# Editing an antibody against a C-type lysozyme inhibitor domain

This site posed a problem of mixed chemistry. Its strands offered nonpolar side chains such as Val83, Leu90 and Met92, while a nearby loop ran through Arg95, Arg96 and Glu97. A binder had to cover the greasy surface while accommodating charges of both signs.

The target was a C-type lysozyme inhibitor domain-containing protein from Hyphomicrobiales, and the binder was an antibody Fv. Every structure here was computed rather than measured, and every verdict on binding is a prediction from a modelled interface.

Target sequence: MAVLTLVCGCVDEPKRAPAPAVTNVAAAPSVAGVYDCAEDGRIQVDLTGAGIRVTEADGSVLELPASPPGQQTRFGEGVSAIVIEGREALYMRGRREPWTCTR

Starting design: VH: EVQLVESGGGLVQPGGSLRLSCAASGFTSNLIGTHWVRQAPGKGLEWVASIYPALGSTYYADSVKGRFTISADTSKNTAYLQMNSLRAEDTAVYYCARRYSGRGGGNLDYWGQGTLVTVSS VL: DIQMTQSPSSLSASVGDRVTITCRASQSIGSDLAWYQQKPGKAPKLLIYSASSLQSGVPSRFSGSRSGTDFTLTISSLQPEDFATYYCQQYYDFESYTFGQGTKVEIK

Backbone model:
Amino acid sequence: MAVLTLVCGCVDEPKRAPAPAVTNVAAAPSVAGVYDCAEDGRIQVDLTGAGIRVTEADGSVLELPASPPGQQTRFGEGVSAIVIEGREALYMRGRREPWTCTR
Amino acid sequence: EVQLVESGGGLVQPGGSLRLSCAASGFTSNLIGTHWVRQAPGKGLEWVASIYPALGSTYYADSVKGRFTISADTSKNTAYLQMNSLRAEDTAVYYCARRYSGRGGGNLDYWGQGTLVTVSS
Amino acid sequence: DIQMTQSPSSLSASVGDRVTITCRASQSIGSDLAWYQQKPGKAPKLLIYSASSLQSGVPSRFSGSRSGTDFTLTISSLQPEDFATYYCQQYYDFESYTFGQGTKVEIK
């Protein structure tokens, strides 16, 4: 019979993984993914905290906040925007003709 | 079958107004823009106006800016061109046109039959 | 506005001829150029988009090319149904989708 004094009460300190750094949610299935813009190539859409990131085939990146906030169909800032409806996206890149893209 | 049908053309005096309609059917996407292109008798094609309802944006040629207004009723799949302060040089066949969904660019692969607007005293 | 200068304004050709139509943009438009065919009393028909891409259902005798701001539509062997007016159109600037003035291709 032994009485264990736990002045170092961290003896059974659980070796726990850090708060899951991997709790970041993967992109929602309804918007993130690769969209085919036909003759204009492909774009990659990824979720960010307040919006999305669009990566064009040439590596150019455009980050667009949700506009208005709190929804996942319309993203835009300044003269650039993307509207996503189902598997289709209308991607406006500045003052250029919008691209119609599908995934 | 994919179709665009214009209506509302006719004879009008200078300074008058007309409203054209472009009824769309058979399109599967609500993201497609609608464009008006006109052709004066014996002349070439001239872009007039565009609307992208999903973007909330409208665009006009300088020759009609301030006089024409493009709008859309997406529940009716119809775009409209309100033409005010008409002039003799607005006399033309007016086409509506759209790009097929799922292909890039601002090229126009679907066109209506056209509706004639004649502005004459 | 971006001006599109098309040449020639008209030409006469025989069936089997190679026909070339040129369109020049007043500034860089990349490859944002389309070619249309129009027959009397009909709406235009898209032939070429993105300067050189052939629209579905258009015969392979039609081709498009770009050199800088100069764009060319070529019909390699003219057919009877190709007698029409041809237009180029820039769609680089969506605030001014300008067309060339047209090229009428007539029977010699």

Binder residues are labelled heavy or light and numbered sequentially along each chain, not by an antibody scheme. Unlabelled residues belong to the target. Each mutant was compared with the reference, the best design up to that point.

## Heavy R99L

With heavy R99L, in CDR-H3, the binder was predicted to grip more loosely than the reference. Heavy Arg99 had only grazed Pro98, and the mutant could not be placed reliably, so the cause remained uncertain. The arginine stayed.

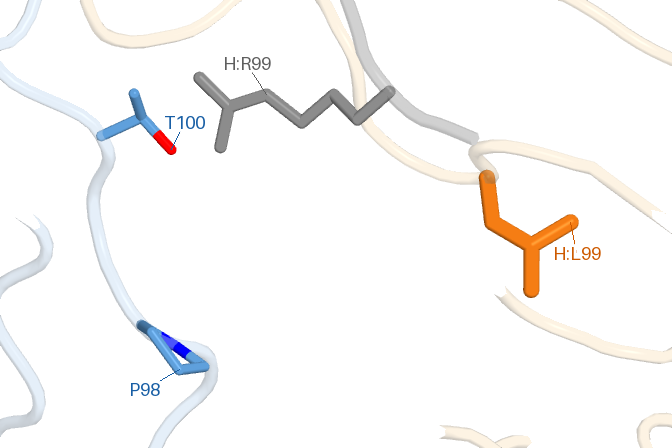
Heavy R99L laid onto the earlier pose near Pro98 and Thr100, with the old side chain gray, the new one orange and target residues blue. Dashes in these pictures mark polar contacts in a single prediction; the text counts only contacts that most of the models share.

## Heavy Y59R

Heavy Y59R, in CDR-H2, appeared highly favorable to predicted binding and became the reference. The tyrosine had brushed Met92, and the arginine made no lasting contact. Elsewhere, light Phe94 traded packing against Arg95 for a backbone hydrogen bond with it. These small shifts did not explain so large a gain.

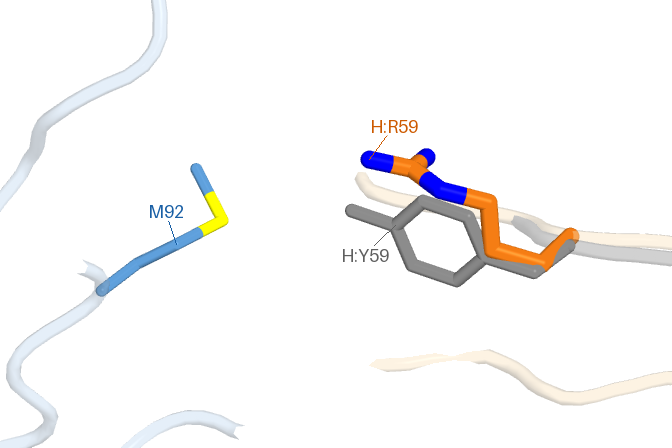
Heavy Y59R beside Met92.

## Light F94S

Light F94S, in CDR-L3, was predicted to make a better binder and was carried forward. The phenylalanine had lain against Met92, Arg96, Glu97 and Pro98. Serine gave up that packing, kept the main-chain hydrogen bond with Arg95, and added another from its hydroxyl to the Arg95 backbone. A small polar group probably suited this exposed backbone better than a ring. Light Ser50 also settled against Glu39, while light Asp32 came near the like-charged Asp40.

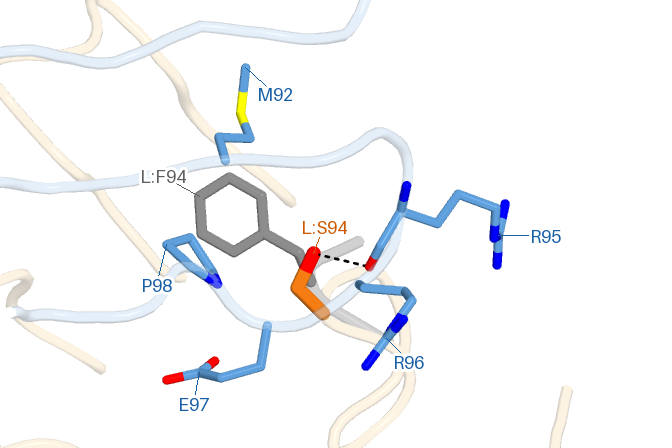
Light F94S with Met92 and the Arg95 to Pro98 loop.

## Light Y92N

Once light Y92N was made in CDR-L3, the modelled grip loosened. The tyrosine had packed against Arg96 and shared a backbone hydrogen bond with Glu97, whereas asparagine only skimmed the loop. Aromatic rings pair well with arginine's flat, charged end, which may be why the tyrosine was worth keeping.

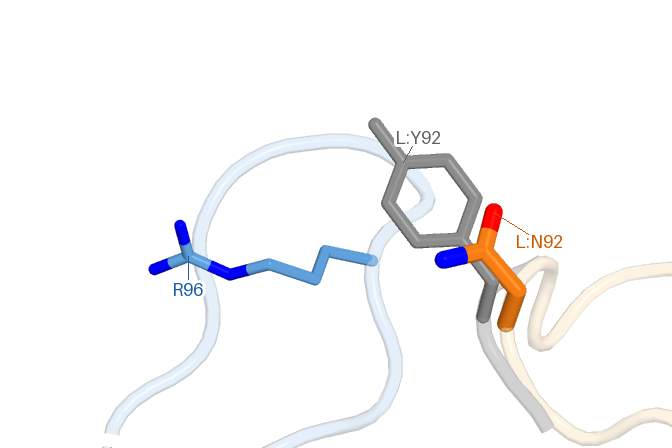
Light Y92N beside Arg96.

## Light D93R

Light D93R, in CDR-L3, seemed unfavorable to predicted binding and was dropped. The aspartate had formed a salt bridge with Arg95; the arginine hardly reached Arg95 or Glu97. Light Glu95 took over the bridge, but light Tyr92 lost its packing on Arg96. A positive charge probably sat poorly beside two target arginines.

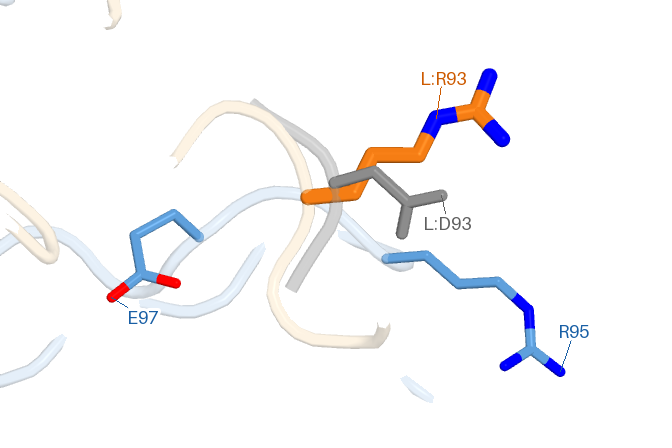
Light D93R with Arg95 and Glu97.

## Heavy G106Y

Heavy G106Y, in CDR-H3, was predicted to leave binding essentially unchanged. The glycine had been at the fringe of Glu97, and the tyrosine found no consistent partner. The added bulk apparently bought nothing, and glycine remained.

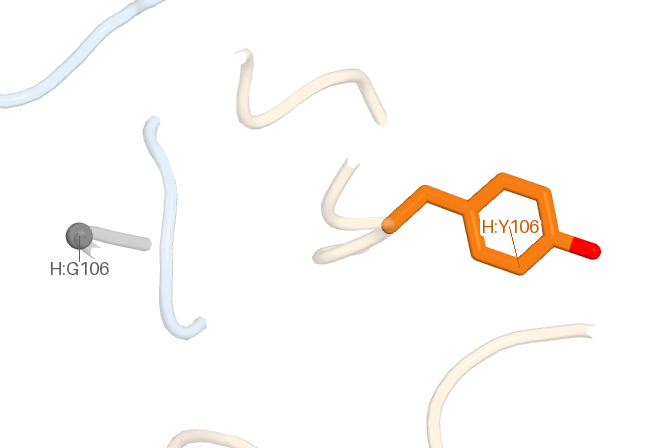
Heavy G106Y, with the old binder laid onto the new pose and no target residue close enough to draw.

## Light Y49F

With the framework edit light Y49F, the binder was expected to hold about as tightly as the reference. Phenylalanine preserved the packing against Glu39 but lacked the hydroxyl that had hydrogen-bonded to it. That bond therefore seemed dispensable, though the edit was not adopted.

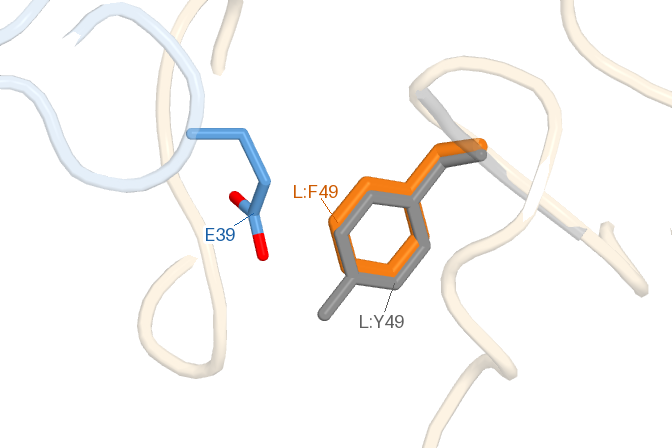
Light Y49F beside Glu39, with the old binder laid onto the new pose.

## Light S94Y

Light S94Y proved unfavorable to modelled binding. Tyrosine packed against Met92, Arg95, Arg96 and Pro98, but both of serine's hydrogen bonds to Arg95 disappeared, as did the backbone bond between light Tyr92 and Glu97. Broader contact apparently could not repay the lost polar fit, so serine stayed.

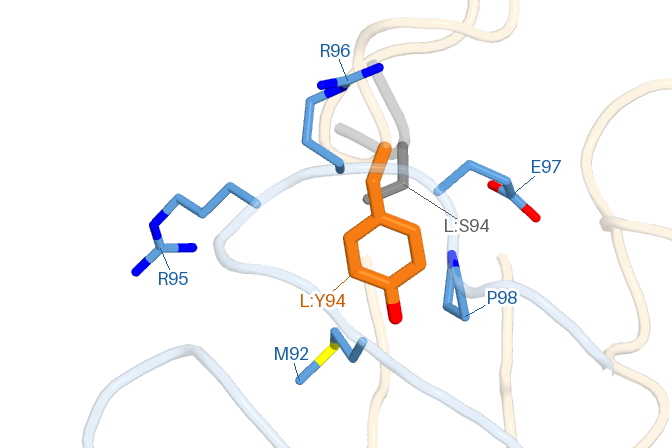
Light S94Y with Met92 and the Arg95 to Pro98 loop.

## Heavy L55T

Heavy L55T, in CDR-H2, was predicted to bind much like the reference and was not kept. Leucine had covered Leu90, Met92 and Pro98, while the shorter threonine reached only Met92. Heavy Tyr52 lost its hydrogen bond to Glu97, but it and heavy Ser57 moved against Met92, perhaps compensating.

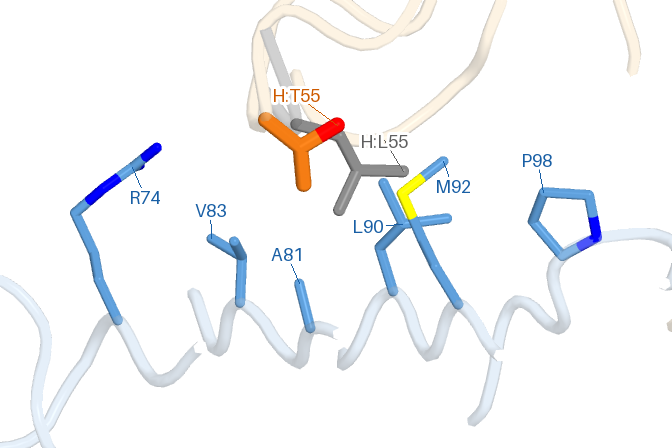
Heavy L55T among Arg74, Ala81, Val83, Leu90, Met92 and Pro98.

## Light S94M

Light S94M weakened the predicted grip and was discarded. Methionine lay along Arg95, Arg96 and Pro98 without making either of serine's hydrogen bonds. Flexible nonpolar bulk thus seemed no better a substitute for them than a ring.

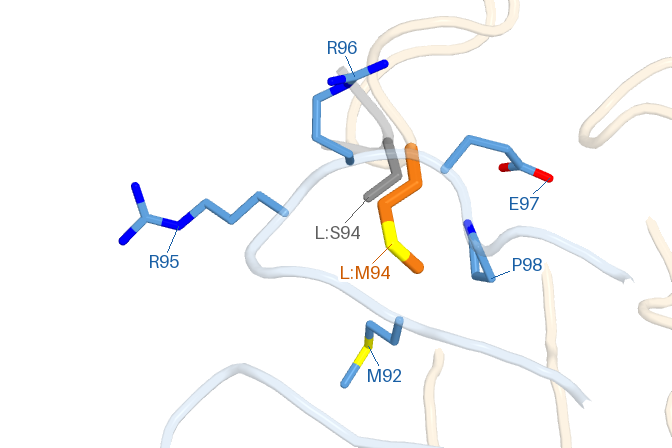
Light S94M with Met92 and the Arg95 to Pro98 loop.

## Heavy R59Y

The reversion heavy R59Y appeared strongly unfavorable to predicted binding. Arginine had lightly touched Met92 and Pro98, and tyrosine lightly touched Met92. Direct contacts again offered no explanation, but the exchange had now favored arginine in both directions, and it was retained.

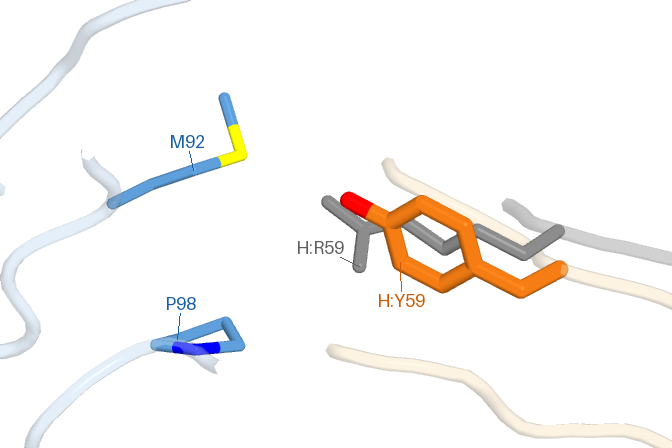
Heavy R59Y near Met92 and Pro98.

## Heavy Y52W

Heavy Y52W, in CDR-H2, was predicted to yield a better binder and became the reference. Both rings packed on Leu90 and Pro98, although tryptophan gave up tyrosine's hydrogen bond to Glu97. Heavy Leu55 also gained contact with Val83. The larger ring plausibly covered this nonpolar patch well enough to outweigh the lost bond.

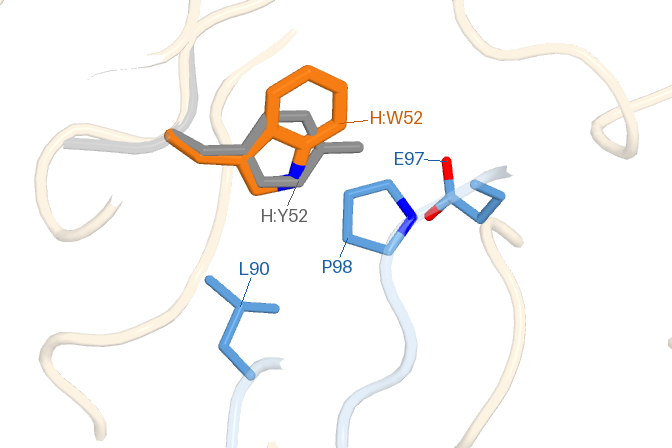
Heavy Y52W with Leu90, Glu97 and Pro98.

## Heavy N30S

After heavy N30S, in CDR-H1, the computed grip was about the same. Asparagine and serine each hydrogen-bonded to Glu85, suggesting that either small donor would serve. Asparagine was left in place.

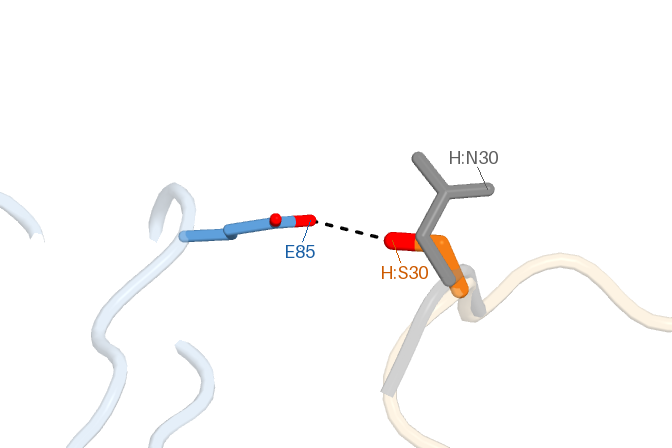
Heavy N30S beside Glu85.

## Light Y92G

Light Y92G seemed to harm predicted binding and was set aside. Glycine kept neither the packing on Arg96 nor the backbone bond with Glu97. Light Asp93 also lost its salt bridge to Arg95, and light Ser94 its main-chain bond there, although light Glu95 and heavy Gly106 found new contacts. The tyrosine may have steadied this whole stretch of CDR-L3.

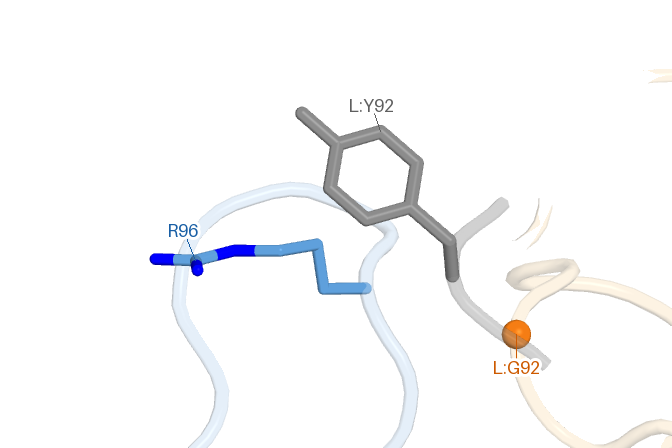
Light Y92G beside Arg96.

## Light S94D

Light S94D was predicted to leave a poorer binder, so serine remained. Aspartate kept the main-chain bond with Arg95 and packed against Arg95 and Arg96, but formed no salt bridge. Light Glu95 also replaced light Asp93 as the partner of Arg95. Unlike a hydroxyl, a carboxylate cannot donate a hydrogen bond, which may explain the lost side-chain link to the target backbone.

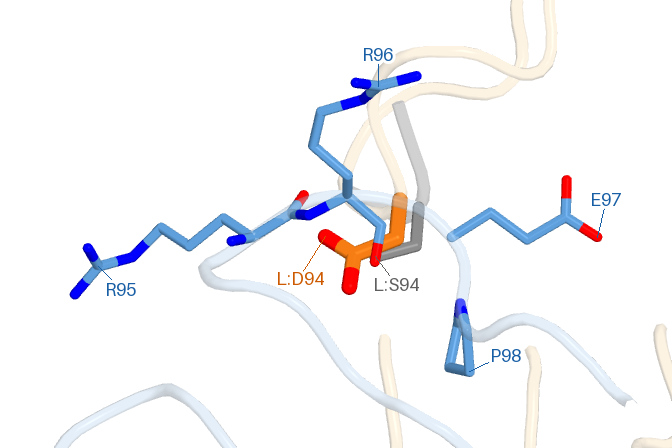
Light S94D with Arg95, Arg96, Glu97 and Pro98.

## Heavy S57V

With heavy S57V, in CDR-H2, the binder was expected to grip about as well as the reference. Valine packed against Met92, which serine had only brushed, but the extra contact brought no evident benefit and the edit was not kept.

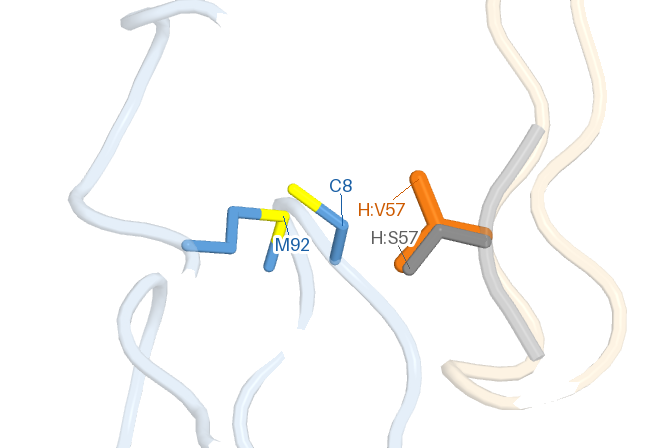
Heavy S57V with Cys8 and Met92, with the old binder laid onto the new pose.

## The resulting design

The best design carried heavy Y59R, light F94S and heavy Y52W. It was predicted to bind far better than the start, with a confidently modelled interface.

Final design: VH: EVQLVESGGGLVQPGGSLRLSCAASGFTSNLIGTHWVRQAPGKGLEWVASIWPALGSTRYADSVKGRFTISADTSKNTAYLQMNSLRAEDTAVYYCARRYSGRGGGNLDYWGQGTLVTVSS VL: DIQMTQSPSSLSASVGDRVTITCRASQSIGSDLAWYQQKPGKAPKLLIYSASSLQSGVPSRFSGSRSGTDFTLTISSLQPEDFATYYCQQYYDSESYTFGQGTKVEIK

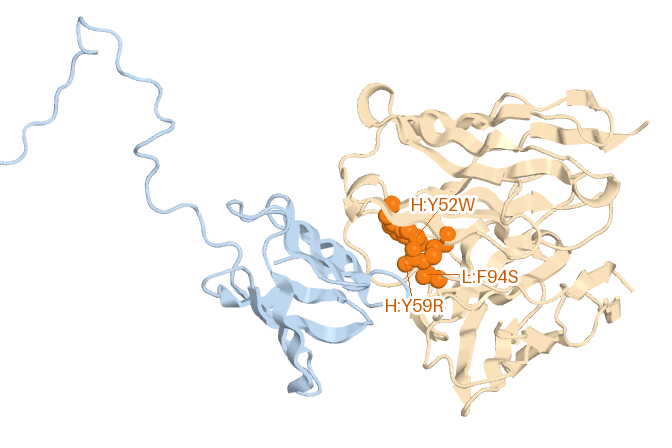
The whole final complex, with the target pale blue, the binder pale orange and side chains that differ from the start as orange spheres.

## What this target wants from a binder

Along the charged loop, the predictions favored a precise fit from CDR-L3: tyrosine at light 92 against Arg96, aspartate at light 93 facing Arg95, and serine at light 94 bonding to the Arg95 backbone. They disfavored small replacements at light 92, a positive charge at light 93, and bulky or acidic side chains at light 94. Light Asp32 and light Tyr97, both untested, paired with Arg96 and Glu97 respectively.

On the nonpolar patch, they favored tryptophan at heavy 52 over Leu90 and Pro98. Heavy Leu31 and heavy Leu55 added cover, though threonine was tolerated at the latter position.

They also favored keeping two arginines. Heavy Arg99 formed a salt bridge with Glu97 and bonded to the Pro98 backbone in the final model, while heavy Arg59 was strongly preferred to tyrosine for reasons the contacts never revealed. Heavy 30, 57 and 106 and light 49 accepted the edits tried without predicted gain. Overall, the predictions favored a large ring on the greasy surface and well-placed polar partners along the loop, rather than more contact everywhere.